Researcher: What is the target, and what are we starting from?

Modeller: It is a phage-associated protein from Neisseriaceae, possibly just one domain of it. The starting binder is a 68-residue minibinder with three strands and a helix.

Target: MSVKELFKVILDKNKDFPIRTIHRTPMGVLPKPVALSIVQYEDDQGFYLFYLDETGREQTDTYHDTLDSAFKQAEFEFGIRKEEWIQSS
Starting binder: QEEKKKYKIKAYISFRGRSRIIGSMKINLNEKELDKLINFLFLILKARAKKVKKGKSFMIFVRIQEIQ

The predicted pose of the binder on its target:
Amino acid sequence: MSVKELFKVILDKNKDFPIRTIHRTPMGVLPKPVALSIVQYEDDQGFYLFYLDETGREQTDTYHDTLDSAFKQAEFEFGIRKEEWIQSS
Amino acid sequence: QEEKKKYKIKAYISFRGRSRIIGSMKINLNEKELDKLINFLFLILKARAKKVKKGKSFMIFVRIQEIQ
Repeated sequence: MSVKELFKVILDKNKDFPIRTIHRTPMGVLPKPVALSIVQYEDDQGFYLFYLDETGREQTDTYHDTLDSAFKQAEFEFGIRKEEWIQSS
Repeated sequence: QEEKKKYKIKAYISFRGRSRIIGSMKINLNEKELDKLINFLFLILKARAKKVKKGKSFMIFVRIQEIQ
């Protein structure tokens, strides 16, 4: 089963943006991701917004029925505008 | 006395890079109440994941959003 990365954006570590959403696991509050990607699996028509750590692995993800919803989530959480995304394919 | 804030809380179980939302709520809590609720949700999520993902590795997390 393959996954296709559609868009990626590197978060500016120097950008001062208020914390609006916290991702928490039993081990604690997860750090701010270094990057976001939007991916799609072959067998799923929806879009996954991946919150990536410094090694490039996803810490968490959210599921979206539309690409626009994924863009809106990133804008809400991190202030990422739609034009900041880099199309991967 | 700690001020209560309104939160939207969503609970997730993730398996192999695919998360699924298990529940969502809006609730007014102070920080102590929020911490207790989140720890309780982890107990429920863990129990639920064991029934659904028997013998498989899974991750649980909650997304917490302060709302107006």

Researcher: Where does the binder sit?

Modeller: Mostly on two target strands, Thr21 to Arg24 and Thr60 to Tyr63. Around them lie Pro26 and Met27, the acidic loop residues Asp43 and Asp44, and a helix offering Gln73, Phe76 and Glu77. The binder's third strand pairs with the first target strand, its helix covers target Arg24, and its second strand reaches Tyr41, Asp43 and Asp61. Every structure and every verdict here is computed: modelled interfaces decide which edit wins, and nobody has measured an affinity.

Researcher: Round one is arginine in place of Phe42, on the binder's helix. Phe42 packs against target Arg24, Thr25 and Pro26. Suppose the edit were present: would this be a poorer binder?

Modeller: Yes, a far poorer one by prediction, so the baseline stays as it is. The model no longer settles on a way for the two proteins to dock. A likely reason is charge: the edit swaps a greasy ring for a positive side chain right beside target Arg24.

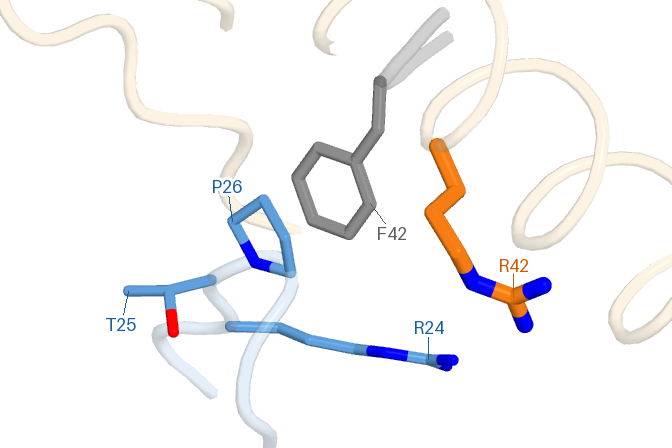
Arginine (orange) in place of the binder's Phe42 (gray), near target Arg24, Thr25 and Pro26 (blue). The close-ups each come from a single predicted structure, whose polar contacts are dashed; the description keeps to bonds found in a majority of the models.

Researcher: Next, serine in place of Arg18, on the second strand. Arg18 lies over target Met1, Tyr41 and Tyr48 and forms a salt bridge with Asp43. Which way does predicted binding move?

Modeller: Downward, and by a lot; the baseline stands. Again no dependable docked arrangement emerges. Serine is probably too short to replace those contacts, and it has no charge to offer Asp43.

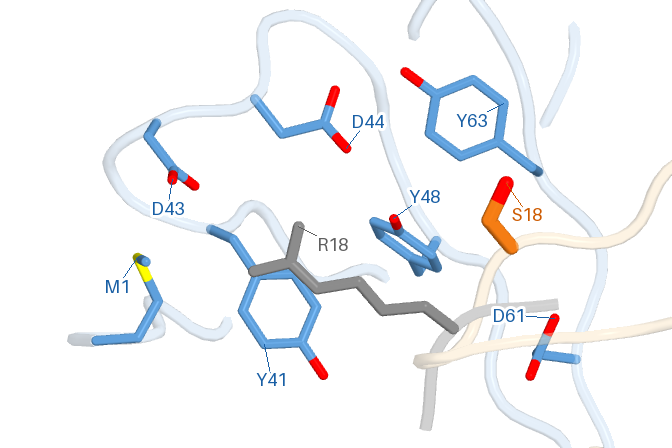
Serine in place of the binder's Arg18, with target Met1, Tyr41, Asp43, Asp44, Tyr48, Asp61 and Tyr63.

Researcher: Now tyrosine in place of Phe61, on the third strand, where the phenylalanine rests on target Thr60. How would you characterise the outcome?

Modeller: Severely impaired binding, as predicted, and the baseline is unchanged. The modelled complex loses its definite pose, so there are no new contacts to read. Tyrosine only adds a hydroxyl to the same ring, and nothing here explains so large a drop.

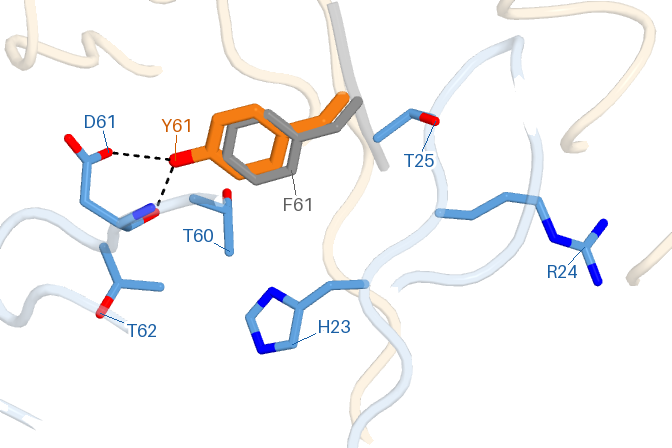
Tyrosine in place of the binder's Phe61, with target His23, Arg24, Thr25, Thr60, Asp61 and Thr62.

Researcher: Same position, same baseline: arginine in place of Phe61. True or false, it would cost the binder some of its binding?

Modeller: True; the predicted loss is large, and the edit is not kept. Arg61 does hold target Thr60, now with a hydrogen bond as well, and the binder's Gln65 gains contacts with Thr21 and Gln73. But Gly17 loses its backbone bond to Tyr41, and Ser19 loses two of its hydrogen bonds with Asp61. The local gain seems not to repay what goes missing on the second strand.

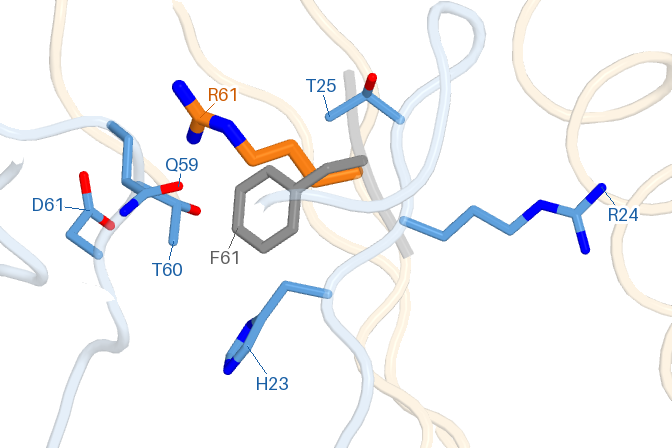
Arginine in place of the binder's Phe61, with target His23, Arg24, Thr25, Gln59, Thr60 and Asp61.

Researcher: Leucine in place of Arg63, further along that strand. Arg63 packs against target Thr21, His23 and Thr62. Does the edit make a better or a worse binder?

Modeller: A better one, according to the prediction, so leucine at 63 joins the baseline. Leu63 keeps Thr21 and His23 but gives up Thr62. Elsewhere, the binder's Arg20 now forms a salt bridge with Asp44 and packs on Tyr63, while Gln65 reaches Thr21. An uncharged, greasy side chain may simply suit this spot better.

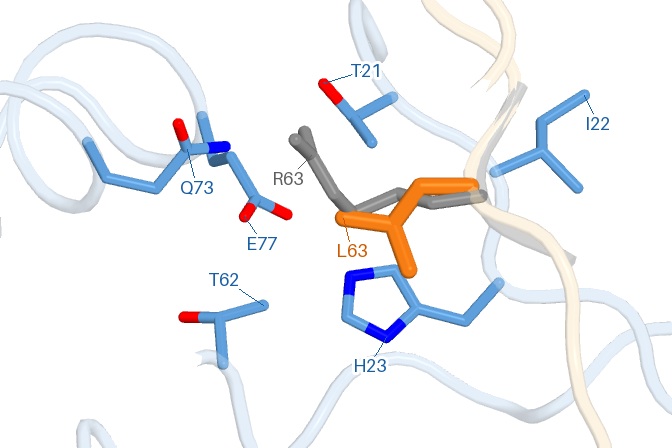
Leucine in place of the binder's Arg63, with target Thr21, Ile22, His23, Thr62, Gln73 and Glu77.

Researcher: On that baseline, valine in place of Ile64. The isoleucine packs on target Arg24, and its backbone pairs with Ile22. Suppose it were present: a poorer binder?

Modeller: No, about as good as before in the predictions, so the baseline keeps isoleucine. The backbone pairing with Ile22 survives, though the packing on Arg24 goes, as does Gln65's hydrogen bond to Gln73. Valine is only slightly smaller and just as greasy, which probably limits the damage.

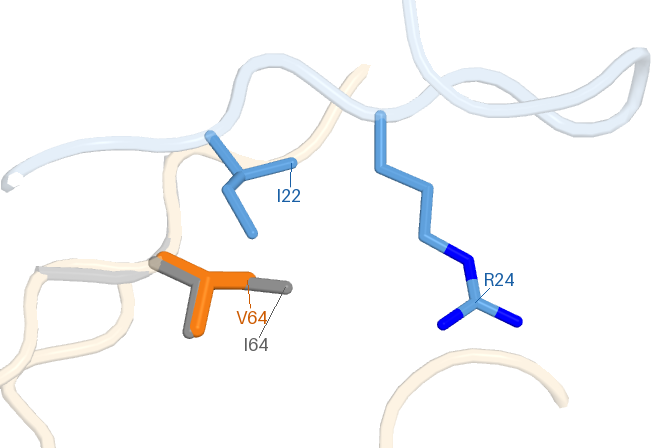
Valine in place of the binder's Ile64, with target Ile22 and Arg24.

Researcher: Histidine in place of Ile38, on the helix, where the isoleucine packs on target Arg24. What direction does binding take?

Modeller: Downward in the prediction, so the edit is dropped. His38 hydrogen-bonds to Arg24 and also touches Ile22, and the binder's Leu41 and Leu45 move in. Against that, Asp35 loses its salt bridge with Arg24, and Phe42 loses both Arg24 and Thr25. The new bond seems a poor trade for those.

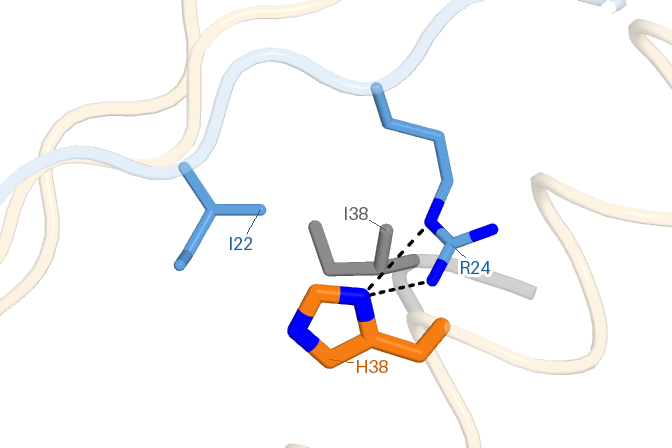
Histidine in place of the binder's Ile38, with target Ile22 and Arg24.

Researcher: Back to the second strand: methionine in place of Arg18, which still packs on Met1, Tyr41 and Tyr48 and bridges to Asp43. Characterise the outcome.

Modeller: Unchanged binding, as far as the model can tell, and the baseline keeps arginine. Met18 stays against both tyrosines but loses Met1 and the salt bridge. Gln65's contacts with Thr21 and Gln73 go too, along with a backbone pairing between Glu66 and target Arg20. Methionine's long, greasy side chain may compensate for the missing charge.

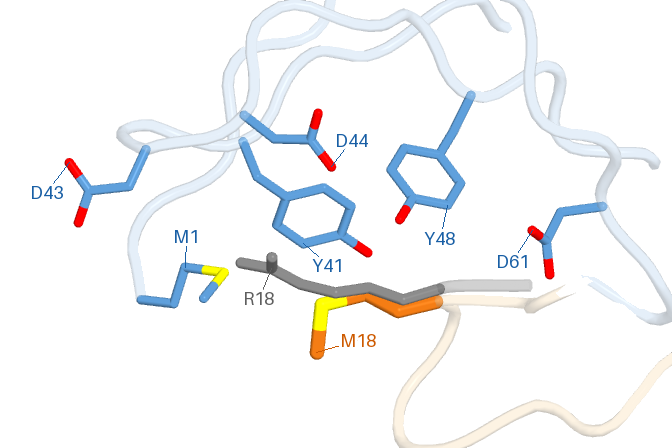
Methionine in place of the binder's Arg18, with target Met1, Tyr41, Asp43, Asp44, Tyr48 and Asp61.

Researcher: Lysine in place of the binder's Arg20. That arginine bridges to target Asp44, hydrogen-bonds to Tyr48 and packs on Tyr63. True or false, the edit costs some binding?

Modeller: False; predicted binding is retained, though not improved, so the baseline stays put. Oddly, Lys20 makes no lasting contact with the target. The positive charge is still there, but the contacts don't explain why so little changes.

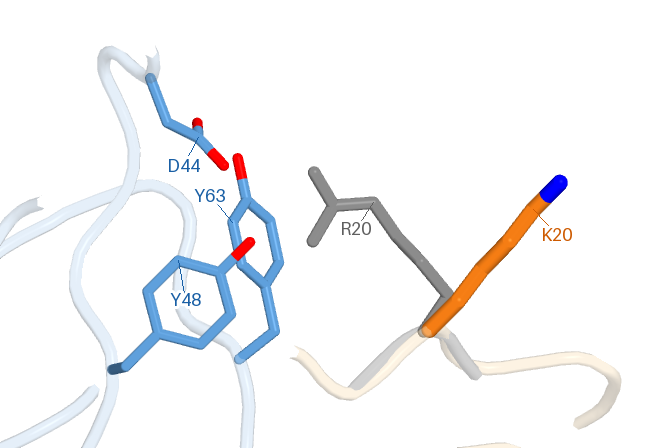
Lysine in place of the binder's Arg20, with target Asp44, Tyr48 and Tyr63.

Researcher: Glutamate in place of Tyr12, on the first strand, where the tyrosine packs on target Thr62. Better or worse?

Modeller: Much worse, the model expects, and the baseline doesn't move. Glu12 still touches Thr62, but the binder's Arg18 loses Met1 and Ile60 loses Pro26, while Phe61 turns up against Leu30. Giving up an aromatic ring for an acid, with target Asp61 next door in sequence, is a plausible cause.

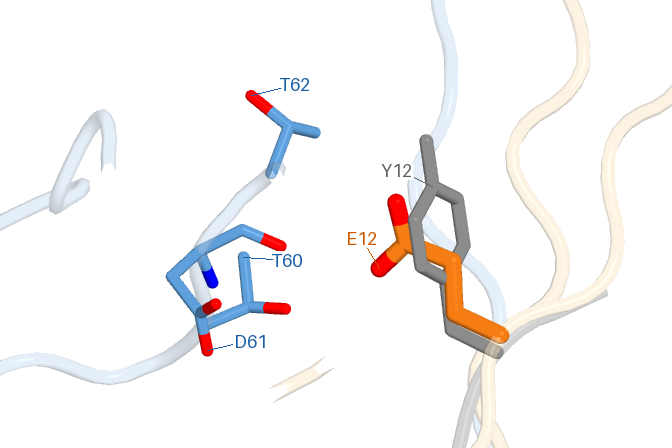
Glutamate in place of the binder's Tyr12, with target Thr60, Asp61 and Thr62.

Researcher: Asparagine in place of Ser19. The serine holds target Asp61 through both its backbone and its side chain. Suppose the edit were present: poorer?

Modeller: Yes, far poorer by prediction, and serine stays in the baseline. Asn19 keeps a side-chain bond to Asp61 but loses the backbone one. Tyr12 swaps its packing on Thr62 for hydrogen bonds at Thr60 and Asp61, and Arg20 lets go of Asp44 and Tyr63. The larger side chain may not fit where serine did.

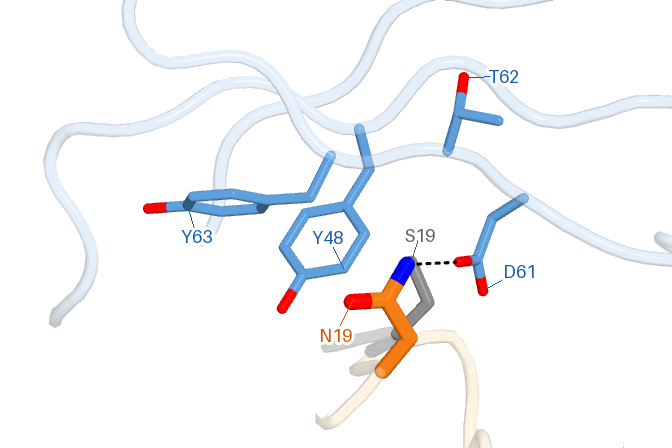
Asparagine in place of the binder's Ser19, with target Tyr48, Asp61, Thr62 and Tyr63.

Researcher: Threonine in place of Leu63, the baseline's leucine that packs on target Thr21 and His23. Which direction?

Modeller: Downward, on the computed evidence, so leucine remains. Thr63 keeps only His23. Gln65 exchanges its packing on Thr21 for a hydrogen bond there and loses Gln73, and Arg20 comes off Tyr63. Threonine is smaller and more polar, so it probably covers less of this surface.

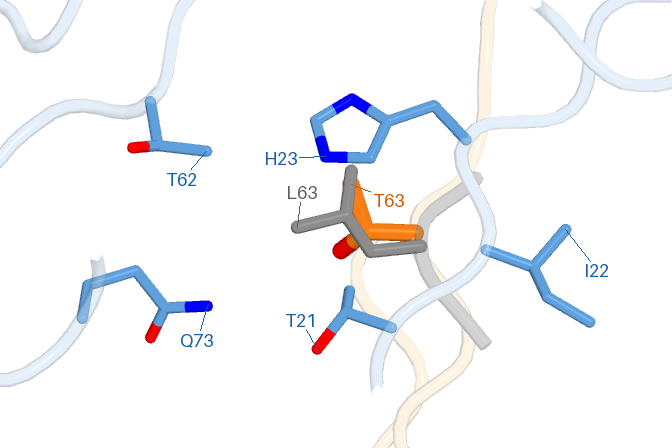
Threonine in place of the binder's Leu63, with target Thr21, Ile22, His23, Thr62 and Gln73.

Researcher: Tryptophan in place of Arg18, the residue on Met1, Tyr41 and Tyr48 with the bridge to Asp43. Characterise it.

Modeller: Impaired binding, in the model's view; arginine stays. Trp18 packs on Met1 and Tyr48 and hydrogen-bonds to Tyr48, but Tyr41 and the salt bridge are lost. So are Arg20's contact with Tyr63 and Gln65's with Thr21 and Gln73. A bulky, rigid ring system may fit less easily than a slim, flexible chain.

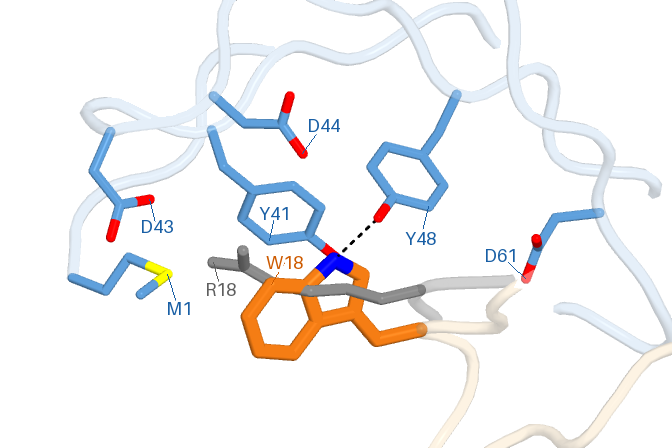
Tryptophan in place of the binder's Arg18, with target Met1, Tyr41, Asp43, Asp44, Tyr48 and Asp61.

Researcher: Glutamate in place of Gln65, near the end of the third strand. The glutamine packs on target Thr21 and Phe76 and hydrogen-bonds to Gln73. True or false, this costs binding?

Modeller: False; the prediction is a gain, and glutamate at 65 joins leucine at 63 in the baseline. Glu65 makes the same contacts glutamine did. Around it, Asn39 gains a hydrogen bond to Arg24, Ile64 shifts from Arg24 to Ile22, and Ile60 leaves Pro26. These contacts don't clearly account for the improvement.

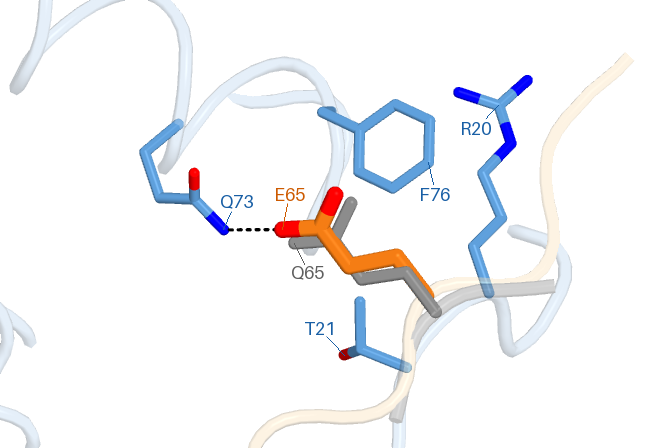
Glutamate in place of the binder's Gln65, with target Arg20, Thr21, Gln73 and Phe76.

Researcher: Lysine in place of Phe61, which in this baseline packs on target Thr25. A better or a worse binder?

Modeller: A better one, by prediction, so the baseline now carries Lys61, Leu63 and Glu65. Lys61 keeps Thr25 and adds a hydrogen bond to Thr60 and a salt bridge with Asp61. Met59 gains Pro26, while Ser19 loses its packing on Asp61. The opposite charges of Lys61 and Asp61 probably help.

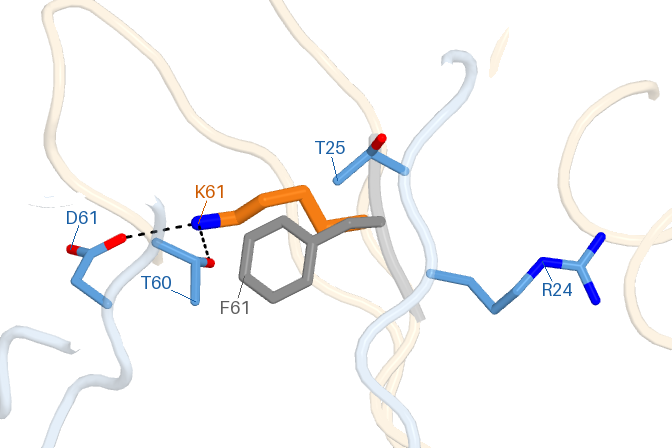
Lysine in place of the binder's Phe61, with target Arg24, Thr25, Thr60 and Asp61.

Researcher: Leucine in place of Phe42, which packs on target Arg24, Thr25 and Pro26. Suppose it were present: poorer?

Modeller: No, about as good as before, the model suggests, so phenylalanine stays. Leu42 touches only Arg24, while Lys61 picks up a hydrogen bond to the backbone of Asp61. Leucine is smaller but still greasy, which may be enough here.

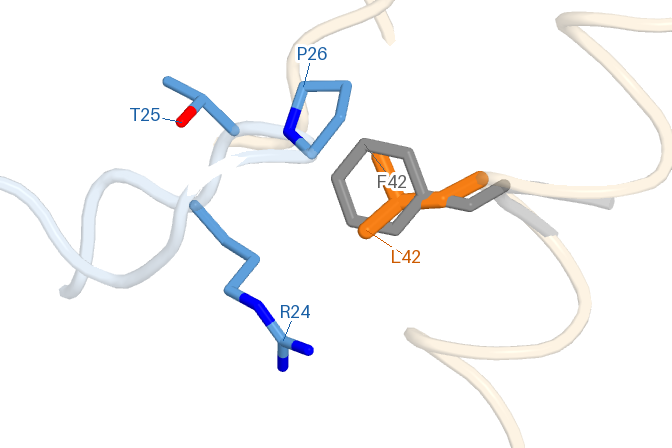
Leucine in place of the binder's Phe42, with target Arg24, Thr25 and Pro26.

Researcher: Glutamate in place of Leu63, the leucine on target Thr21 and His23. Which direction?

Modeller: Sharply downward in the prediction; the baseline keeps leucine. Glu63 still touches both residues, but the whole pose shifts. The binder's Lys10 loses Gln73, Tyr12 loses Thr62 and Asn39 loses Arg24. A charged acid is probably a poor stand-in for a greasy side chain here.

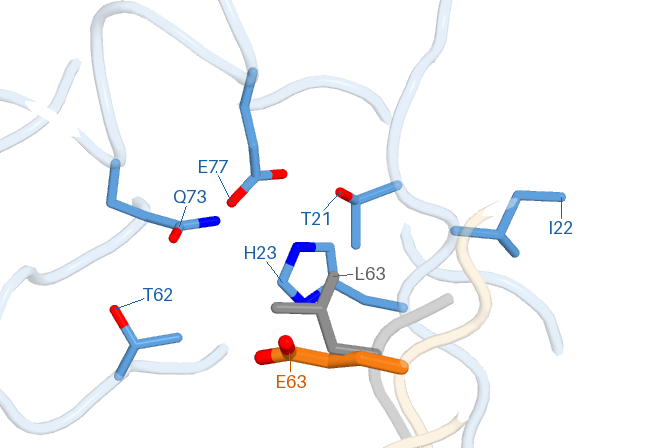
Glutamate in place of the binder's Leu63, with target Thr21, Ile22, His23, Thr62, Gln73 and Glu77.

Researcher: So which design comes out on top?

Modeller: The baseline with Lys61, Leu63 and Glu65, predicted to be far better than the start.

Final binder: QEEKKKYKIKAYISFRGRSRIIGSMKINLNEKELDKLINFLFLILKARAKKVKKGKSFMIKVLIEEIQ

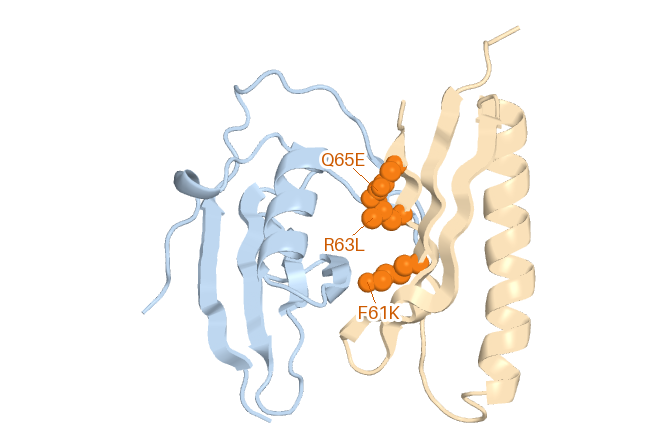
The whole final complex, target pale blue and binder pale orange, with the side chains that differ from the start as orange spheres.

Researcher: What does this target want from a binder?

Modeller: The predictions favor a third strand that pairs with target Ile22 and Arg24 through its backbone, with suitable side chains along it. Position 63 wants a greasy one over Thr21 and His23: leucine beats arginine, threonine and glutamate. Position 61 favors lysine, which can pair with Asp61. Positive charge alone isn't the recipe, though, since arginine failed there on an earlier baseline, as did tyrosine. Glutamate does better than glutamine at 65, for reasons the contacts leave open.

Researcher: And the rest of the interface?

Modeller: On the helix, keep 38 and 42 greasy over target Arg24, and avoid a positive charge at 42. Position 18 wants a long, flexible side chain across Tyr41 and Tyr48: arginine and methionine are predicted to be about equal, tryptophan worse and serine far worse. Keep the small serine at 19 beside Asp61, and the aromatic tyrosine at 12 rather than an acid. Positions 20 and 64 tolerate the one conservative swap tried at each. All of this is what the model expects; whether any of these designs really binds is unknown.